# Editing an antibody against quinol monooxygenase

The target is a quinol monooxygenase from the Terrabacteria group.

Target sequence: MNDTKNPYVTVLWEARAKAGREAEMKAFMTAAVTPSRNDLGNIDYEAHEVEGQPGTFIIYERWENRDALDRHLSAPGCRNWCLSS

Starting Fv, with heavy (HC) and light (LC) chains each numbered sequentially: VH: EVQLQESGPSLVKPSQTLSLTCSVTGDSNSDSYWSWIRKFPGNKLEYMGYISALGNTKYHPSLKSRISITRDTSKNQYYLQLNSVTTEDTATYYCAREDDDYWGQGTSVTVSS VL: DIVLTQSPATLSVTPGDSVSLSCRASQSILEYVHWYQQKSHESPRLLIKYADELESGIPSRFSGSGSGTDFTLSINSVETEDFGMYFCQQRYQRPLTFGGGTKLEIK

Modelled complex:
């Protein structure tokens, strides 16, 4: 396999709201999609609420390289939410 | 130590294609993100688009039908092509490496008959 | 498109004054605003990322604040080297847009 054919970094993770905070989690995830897709090196950023589990999201991301992902993770939108919850 | 320099014509006629080159010197890395920004008369800045480390492009929607950003990594050069220009494309054009905020000096382009 | 309205258009000050420059967005952009300085005959320079994160190498007299739609760039004790244009940029959604700028000039 050519080692340049798929250099992407793929991230798949689950976010689960605390009980009673499902609407807040949905609002956060909805607001985070647009700016995450504008981060340098973003290929995909999708947040999917799990059917039948309000407030539970599966997030699918692809980034061109590790540096792109690391810059995204240091952004205040993601950092501030993750640190405060 | 990384230096960017825009070059190209200073005068272009309407309906022609504007072609600019960003030449990069110093310790540069082809994994970077290279953008074009222009400043109109009256100090209005417009983000035109970029080319990624992998050659993927993202363009301003209003320019998408006319713009092409390309690269030649062997020459460490990045190119802007803007088709079908009008007098409204008169501006100073900058290339930039967005990763760490390195900008060229800018090149003034006038579109006039 | 998200419109950024900067005010005032021109701010005349004496070195040593402290000033605040306003940037207002036509819709919420959370903290996704950057601030740039452009001195006469120079290219833009990034000062502040994400509303309040000071870029490396930028003097600590510069600071940013705000979220949502109202953002402020503050300069504590303006120096002669600070005169020039200041632009905000939103990075919340495409197209990425800039404000119309504030000119900081010597009184």
């Amino acid at each position: 396999m050519n080692d340049t054919k798929n250099p992407y970094v793929t991230v798949l993770w689950e976010a689960r709201a605390k009980a009673g905070r499902e609407a807040e989690m949905k609002a956060f995830m909805t607001a985070a999609v647009t700016p995450s897709r504008n981060d340098l090196g973003n290929i995909d950023y999708e947040a999917h609420e799990v059917e039948g589990q309000p407030g539970t999201f599966i997030i699918y991301e692809r980034w061109e390289n590790r540096d792109a992902l690391d810059r995204h993770l240091s952004a205040p939108g993601c950092r501030n939410w993750c640190l405060s919850s | 130590e990384v230096q960017l320099q825009e070059s190209g014509p200073s005068l272009v006629k309407p309906s022609q294609t504007l072609s600019l080159t960003c030449s990069v010197t110093g310790d540069s890395n082809s994994d970077s993100y290279w953008s074009w920004i222009r400043k109109f008369p009256g100090n209005k800045l417009e983000y035109m688009g970029y080319i990624s480390a992998l050659g993927n492009t993202k363009y301003h929607p209003s320019l998408k039908s006319r713009i092409s950003i390309t690269r030649d990594t062997s020459k460490n050069q990045y190119y802007l092509q803007l088709n079908s220009v009008t007098t409204e494309d008169t501006a100073t054009y900058y290339c930039a490496r967005e990763d760490d905020d390195y900008w060229g000096q800018g090149t003034s382009v006038t579109v006039s008959s | 498109d998200i419109v950024l309205t900067q005010s005032p258009a021109t701010l005349s000050v004496t070195p040593g004054d402290s000033v605040s420059l306003s940037c207002r967005a036509s819709q919420s952009i959370l903290e996704y605003v950057h601030w740039y300085q452009q001195k006469s005959h120079e290219s833009p320079r990034l000062l502040i990322k994400y509303a309040d994160e000071l870029e490396s190498g930028i003097p600590s007299r510069f600071s940013g604040s705000g979220s949502g739609t109202d953002f402020t760039l503050s300069i504590n004790s303006v120096e002669t080297e600070d005169f020039g244009m200041y632009f905000c940029q939103q990075r919340y959604q495409r197209p990425l847009t800039f404000g119309g700028g504030t000119k900081l000039e010597i009184k």

Every structure and binding effect described here is computed, not measured.

## HC Asp31→Asn / HC Asp99→Tyr

Q: In HC CDR1, Asp31 grazes target Asn65, while Asp99 in CDR3 forms a salt bridge with target Arg71. What happens when both become neutral?

A: The result is a predicted gain, and this variant becomes the parent sequence. Asn31 hydrogen-bonds to target Asp67, which an aspartate would probably repel. Tyr99 lies against target Leu40 and Arg71 and hydrogen-bonds to the Leu40 backbone. These contacts may outweigh the lost salt bridges, including one between LC Glu53 and target Arg79.

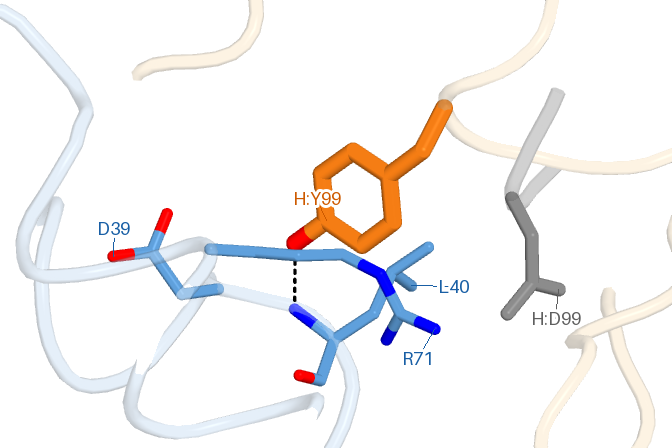
HC Asp99→Tyr beside target Asp39, Leu40 and Arg71, with the old side chain gray, the new one orange and the target blue. In every panel, a dashed line is a polar contact in that particular model; a bond that most other predictions lack is treated as absent in the text.

## HC Ser52→Ile / HC Leu54→Ala

Q: In HC CDR2, Ser52 hydrogen-bonds to target Glu64, and Leu54 rests against target Tyr8 and Glu64. How do isoleucine and alanine compare?

A: The calculation strongly disfavors them and finds no reliable pose. Isoleucine has no hydroxyl for the acid, and alanine has less reach, so either could be responsible.

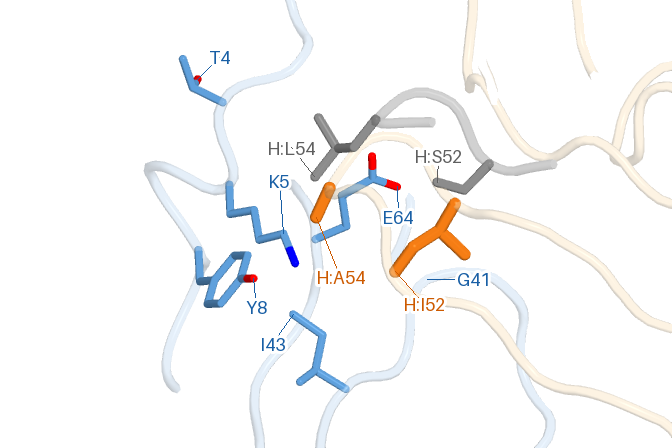
HC Ser52→Ile / HC Leu54→Ala near target Tyr8, Gly41, Ile43 and Glu64.

## HC Glu98→Asp / LC Glu31→Gln

Q: HC Glu98 contacts target Leu40, and LC Glu31, in CDR1, only brushes target Pro76. What follows from shortening one acid and neutralizing the other?

A: The calculation favors the pair, and both join the parent sequence. Asp98 keeps its contact, while Gln31 settles against the proline, perhaps because an amide is easier to bury than a charge. The salt bridge from LC Glu53 to target Arg79 returns, though HC Tyr99 loses its backbone hydrogen bond.

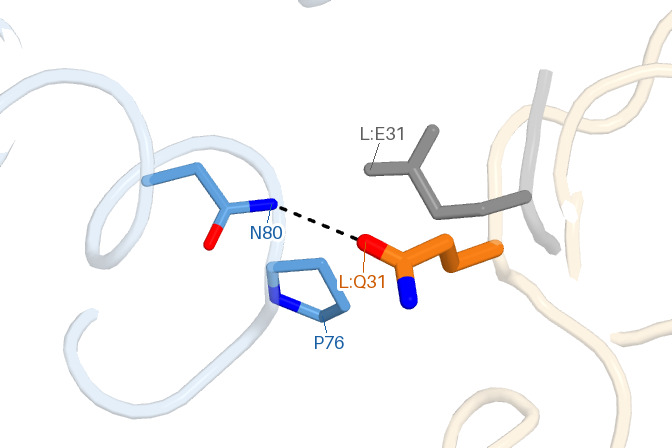
LC Glu31→Gln beside target Pro76 and Asn80.

## HC Ser52→His / LC Tyr92→Arg

Q: HC Ser52 bonds to target Glu64, and Tyr92 in LC CDR3 covers Thr34 and Pro35 on a target helix. How do histidine and arginine fare?

A: They bring a large predicted loss, with no dependable placement of the antibody. Histidine may crowd the serine's site, and arginine puts charge on a fairly nonpolar patch.

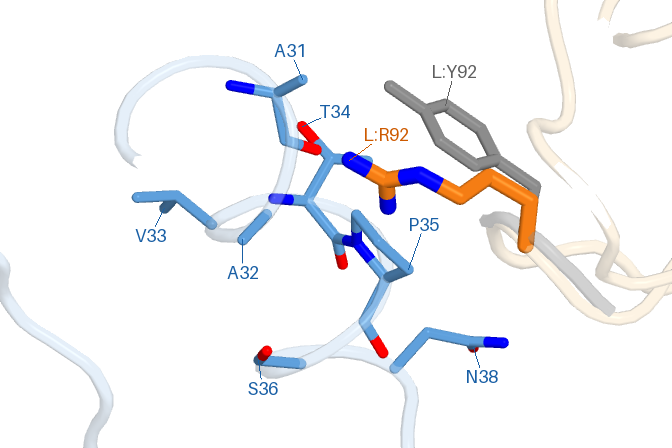
LC Tyr92→Arg, overlaid on the earlier pose, near target Thr34, Pro35 and Asn38.

## LC Tyr92→Lys / LC Leu96→Ile

Q: LC Tyr92 lies on target Thr34 and Pro35, while Leu96, in the same loop, hardly reaches target Asn38. What do lysine and isoleucine do?

A: This variant is disfavored by the calculation. Both residues keep the same partners, so the contacts offer no explanation. A flexible lysine may cover the proline less well than a ring.

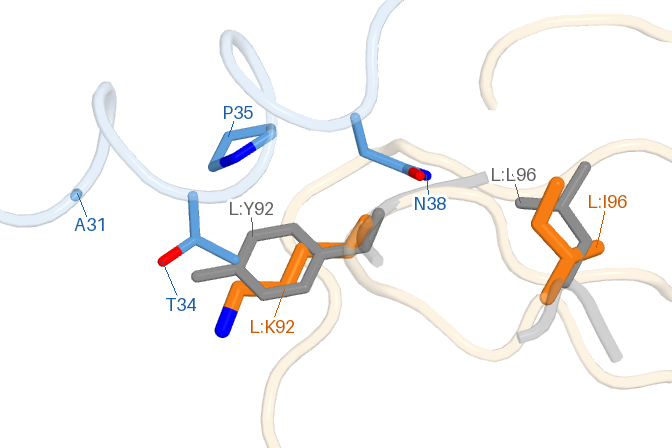
LC Tyr92→Lys / LC Leu96→Ile near target Ala31, Thr34, Pro35 and Asn38.

## HC Tyr33→His / LC Tyr92→Trp

Q: Tyr33 in HC CDR1 touches target Leu40 and Gly41 and hydrogen-bonds to target Glu64. LC Tyr92 covers target Thr34 and Pro35. What is the effect of other rings?

A: The predicted loss is large, and the pose becomes uncertain. Histidine may be too short to reach the acid, or tryptophan too bulky for the helix surface.

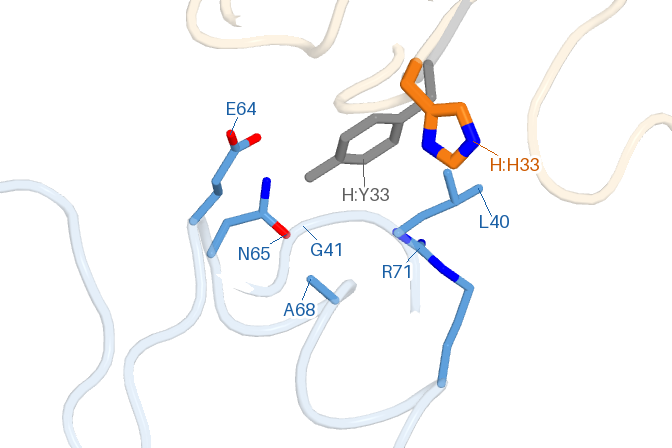
HC Tyr33→His, overlaid on the earlier pose, near target Leu40, Gly41 and Glu64.

## HC Ala53→Gly / LC Tyr92→Phe

Q: Ala53 in HC CDR2 skims target Glu64 and Asn65, and LC Tyr92 sits on target Thr34 and Pro35. What does removing a methyl and a hydroxyl do?

A: It yields a predicted gain, and both edits enter the parent sequence. Gly53 makes no lasting target contact, and Phe92 keeps the tyrosine's partners. The contacts leave the gain unexplained, though glycine may ease the loop's turn or phenylalanine may be easier to bury.

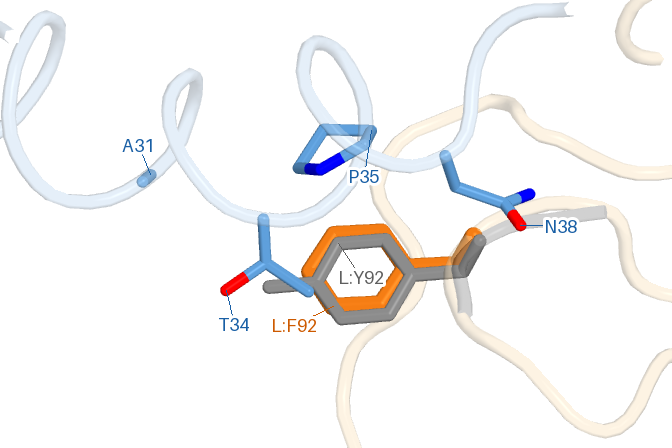
LC Tyr92→Phe beside target Ala31, Thr34, Pro35 and Asn38.

## HC Asp98→Tyr / LC Gln93→Tyr

Q: HC Asp98 contacts target Leu40, while LC Gln93 lightly touches target Thr34 and Asn38. What comes of a tyrosine in each CDR3?

A: A large predicted loss follows, without a trustworthy pose. One or both rings may be too big for the space available.

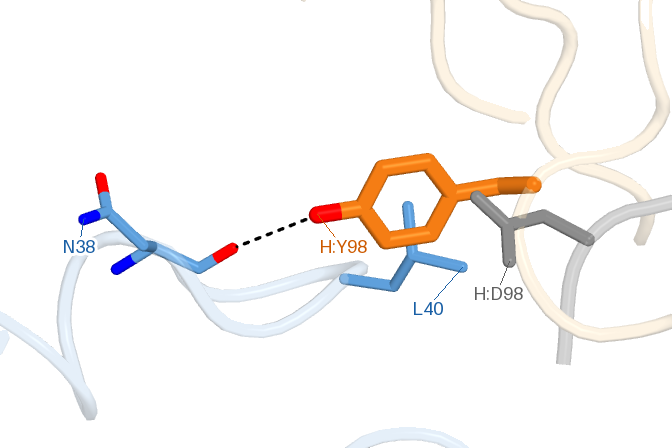
HC Asp98→Tyr near target Asn38 and Leu40.

## LC Leu30→Tyr / LC Tyr32→His

Q: In LC CDR1, Leu30 touches target Ala31. Tyr32 spans target Pro35, Ala75, Pro76 and Gly77, hydrogen-bonding to the Gly77 backbone. How does this loop respond?

A: The variant is strongly disfavored by the calculation. Tyr30 still reaches the alanine, but His32 keeps only target Pro35, and LC Gln31 leaves target Pro76. The smaller ring probably cannot bridge the target's helix and loop.

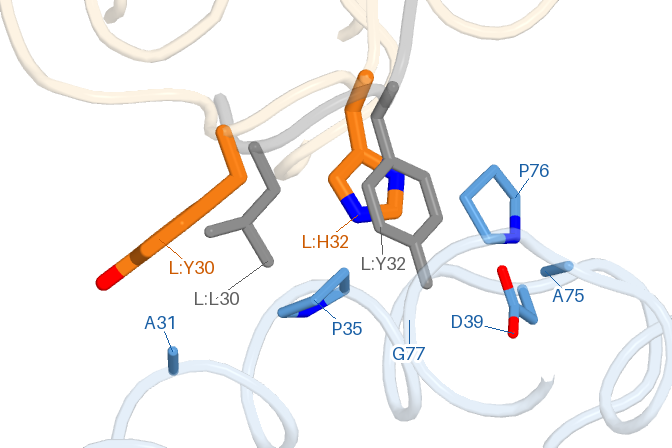
LC Leu30→Tyr / LC Tyr32→His near target Ala31, Pro35, Ala75, Pro76 and Gly77.

## HC Asn31→Asp / LC Arg91→Gln

Q: HC Asn31 hydrogen-bonds to target Asp67, and Arg91 in LC CDR3 bonds through its backbone to target Asn38. What if both shift toward negative charge?

A: The calculation shows a large loss. Asp31 sits close to target Asp67, where repulsion is likely. Gln91 preserves the backbone bond, yet LC Leu30 and Tyr32 lose contacts, so the arginine may help position them.

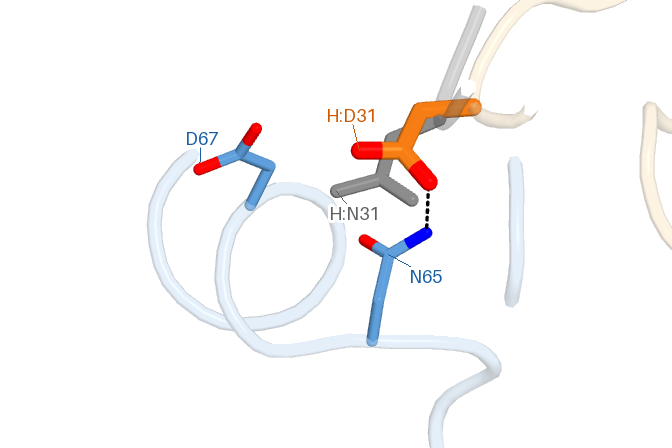
HC Asn31→Asp beside target Asn65 and Asp67.

## HC Ser52→Asp / LC Arg91→Pro

Q: The HC Ser52 hydroxyl bonds to target Glu64, and the LC Arg91 backbone to target Asn38. How do aspartate and proline serve?

A: They are heavily disfavored by the calculation, which settles on no convincing pose. Aspartate would face another acid, and proline could distort the loop.

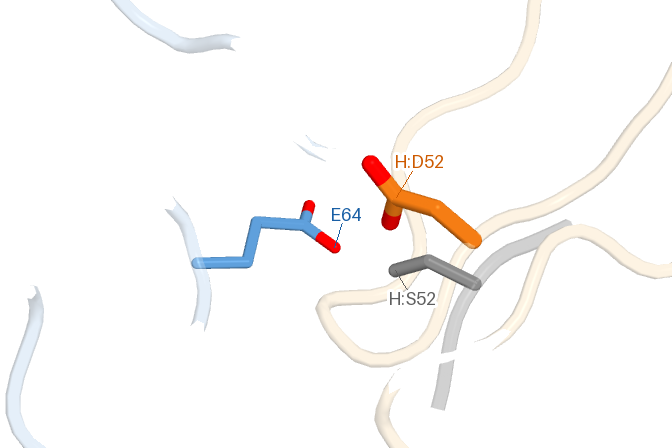
HC Ser52→Asp, overlaid on the earlier pose, beside target Glu64.

## LC Tyr50→Phe / LC Phe92→Leu

Q: Tyr50 in LC CDR2 rests on target Ala75 and Pro76, and LC Phe92 on target Thr34 and Pro35. What do these conservative edits bring?

A: The outcome is a large predicted loss and an unresolved pose. Leucine lacks a flat face for the proline, which may matter, but the missing Tyr50 hydroxyl cannot be ruled out.

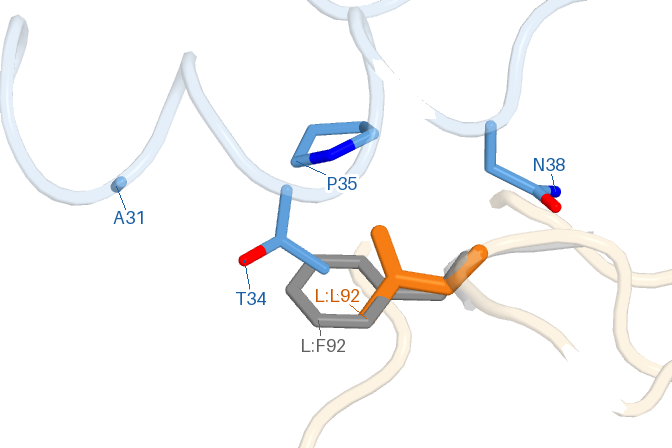
LC Phe92→Leu near target Ala31, Thr34, Pro35 and Asn38.

## LC Tyr32→Leu / LC Phe92→Tyr

Q: LC Tyr32 links target Pro35 with the target loop from Ala75 to Gly77, and LC Phe92 shares that proline. What happens with leucine and a restored tyrosine?

A: Predicted binding falls sharply. Tyr92 keeps its partners, but Leu32 holds only the proline, and LC Leu30 and Gln31 lose contacts. Since earlier parents carried Tyr92, the leucine is the likelier cause.

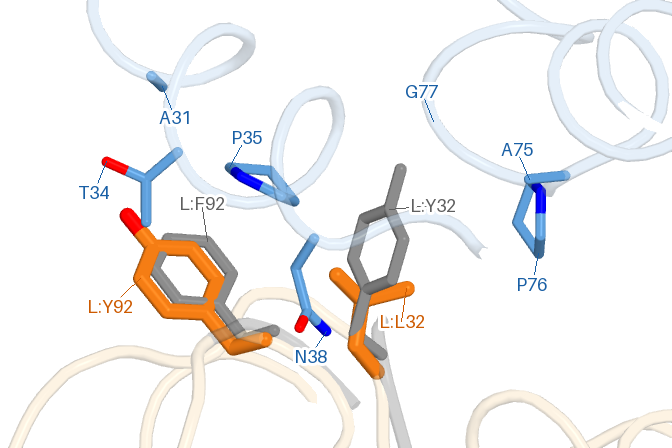
LC Tyr32→Leu / LC Phe92→Tyr near target Thr34, Pro35, Ala75, Pro76 and Gly77.

## HC Tyr33→Ser / LC Phe92→Thr

Q: HC Tyr33 meets target Leu40, Gly41 and Glu64, and LC Phe92 meets target Thr34 and Pro35. How do small hydroxyl-bearing residues compare?

A: The calculation strongly disfavors them, and no clear pose emerges. Removing both rings probably leaves gaps at two separate patches.

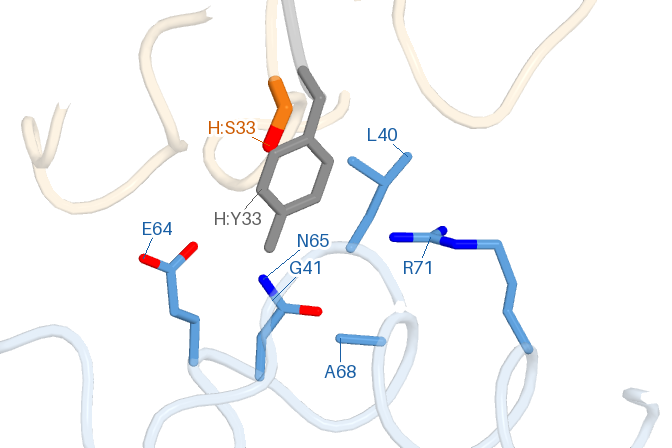
HC Tyr33→Ser, overlaid on the earlier pose, near target Leu40, Gly41 and Glu64.

## HC Asp98→Pro / LC Leu96→Phe

Q: HC Asp98 lies against target Leu40, and LC Leu96 grazes target Asn38. What does more hydrophobic character do here?

A: It gives a predicted loss. Pro98 keeps its contact, and Phe96 only brushes target Asn38 and Leu40. HC Asp100 gains a salt bridge with target Arg71, but HC Arg97 approaches that same positive charge, and LC Tyr32 loses its hydrogen bond. The loops may have shifted at a net cost.

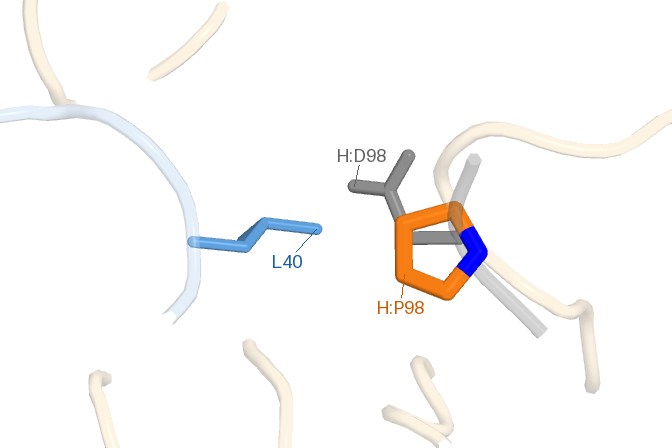
HC Asp98→Pro beside target Leu40.

## HC Tyr33→Phe / LC Arg91→Ser

Q: HC Tyr33 hydrogen-bonds to target Glu64, and the LC Arg91 backbone to target Asn38. What results from trimming both side chains?

A: A large predicted loss results. Phe33 keeps its packing but cannot hydrogen-bond to the acid. Ser91 retains the backbone bond, while LC Leu30 and Tyr32 lose contacts, as they do with Gln91. Either edit could contribute.

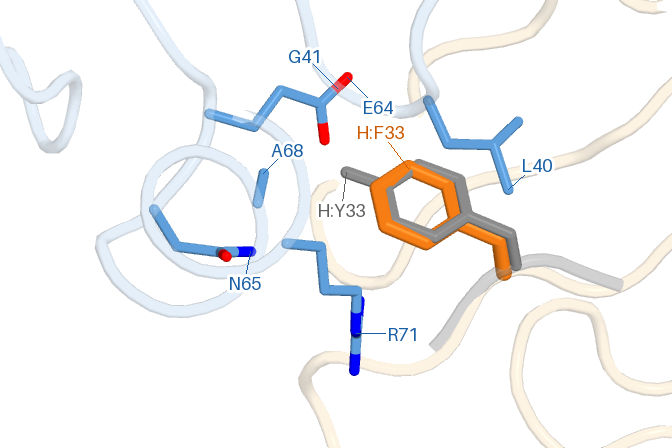
HC Tyr33→Phe near target Leu40, Gly41 and Glu64.

## What the target wants

The best design carries HC Asp31→Asn / HC Ala53→Gly / HC Glu98→Asp / HC Asp99→Tyr / LC Glu31→Gln / LC Tyr92→Phe. It shows a large predicted gain over the start, with moderate confidence in its interface.

Final sequence: VH: EVQLQESGPSLVKPSQTLSLTCSVTGDSNSNSYWSWIRKFPGNKLEYMGYISGLGNTKYHPSLKSRISITRDTSKNQYYLQLNSVTTEDTATYYCARDYDDYWGQGTSVTVSS VL: DIVLTQSPATLSVTPGDSVSLSCRASQSILQYVHWYQQKSHESPRLLIKYADELESGIPSRFSGSGSGTDFTLSINSVETEDFGMYFCQQRFQRPLTFGGGTKLEIK

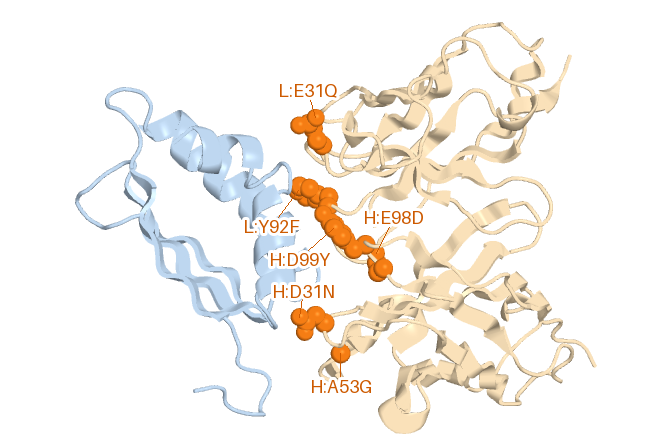
The final complex, with the target pale blue, the binder pale orange and side chains differing from the start as orange spheres.

Because the edits come in pairs, preferences at single positions remain inferences. Facing the target's acids, the predictions favor neutral hydrogen-bond donors: HC Tyr33, Ser52 and Asn56 for Glu64, and HC Asn31 for Asp67. They also favor a compact HC Asp98 beside target Leu40, with HC Tyr99 against target Arg71.

On the light chain, they favor Phe92 over target Thr34 and Pro35, and Tyr32 reaching from that proline to the Gly77 backbone. LC Tyr50 and a neutral LC Gln31 cover target Pro76, with the glutamine also bonding to target Asn80. LC Arg91 and Arg94 engage target Asn38, and LC Glu53 pairs with target Arg79.

The predictions argue against negative charge near target Glu64 or Asp67, larger residues at HC Ser52, and replacing HC Tyr33, LC Tyr32 or LC Arg91. They also discourage trading the six-membered ring at LC position 92 for a charged, smaller or bulkier side chain.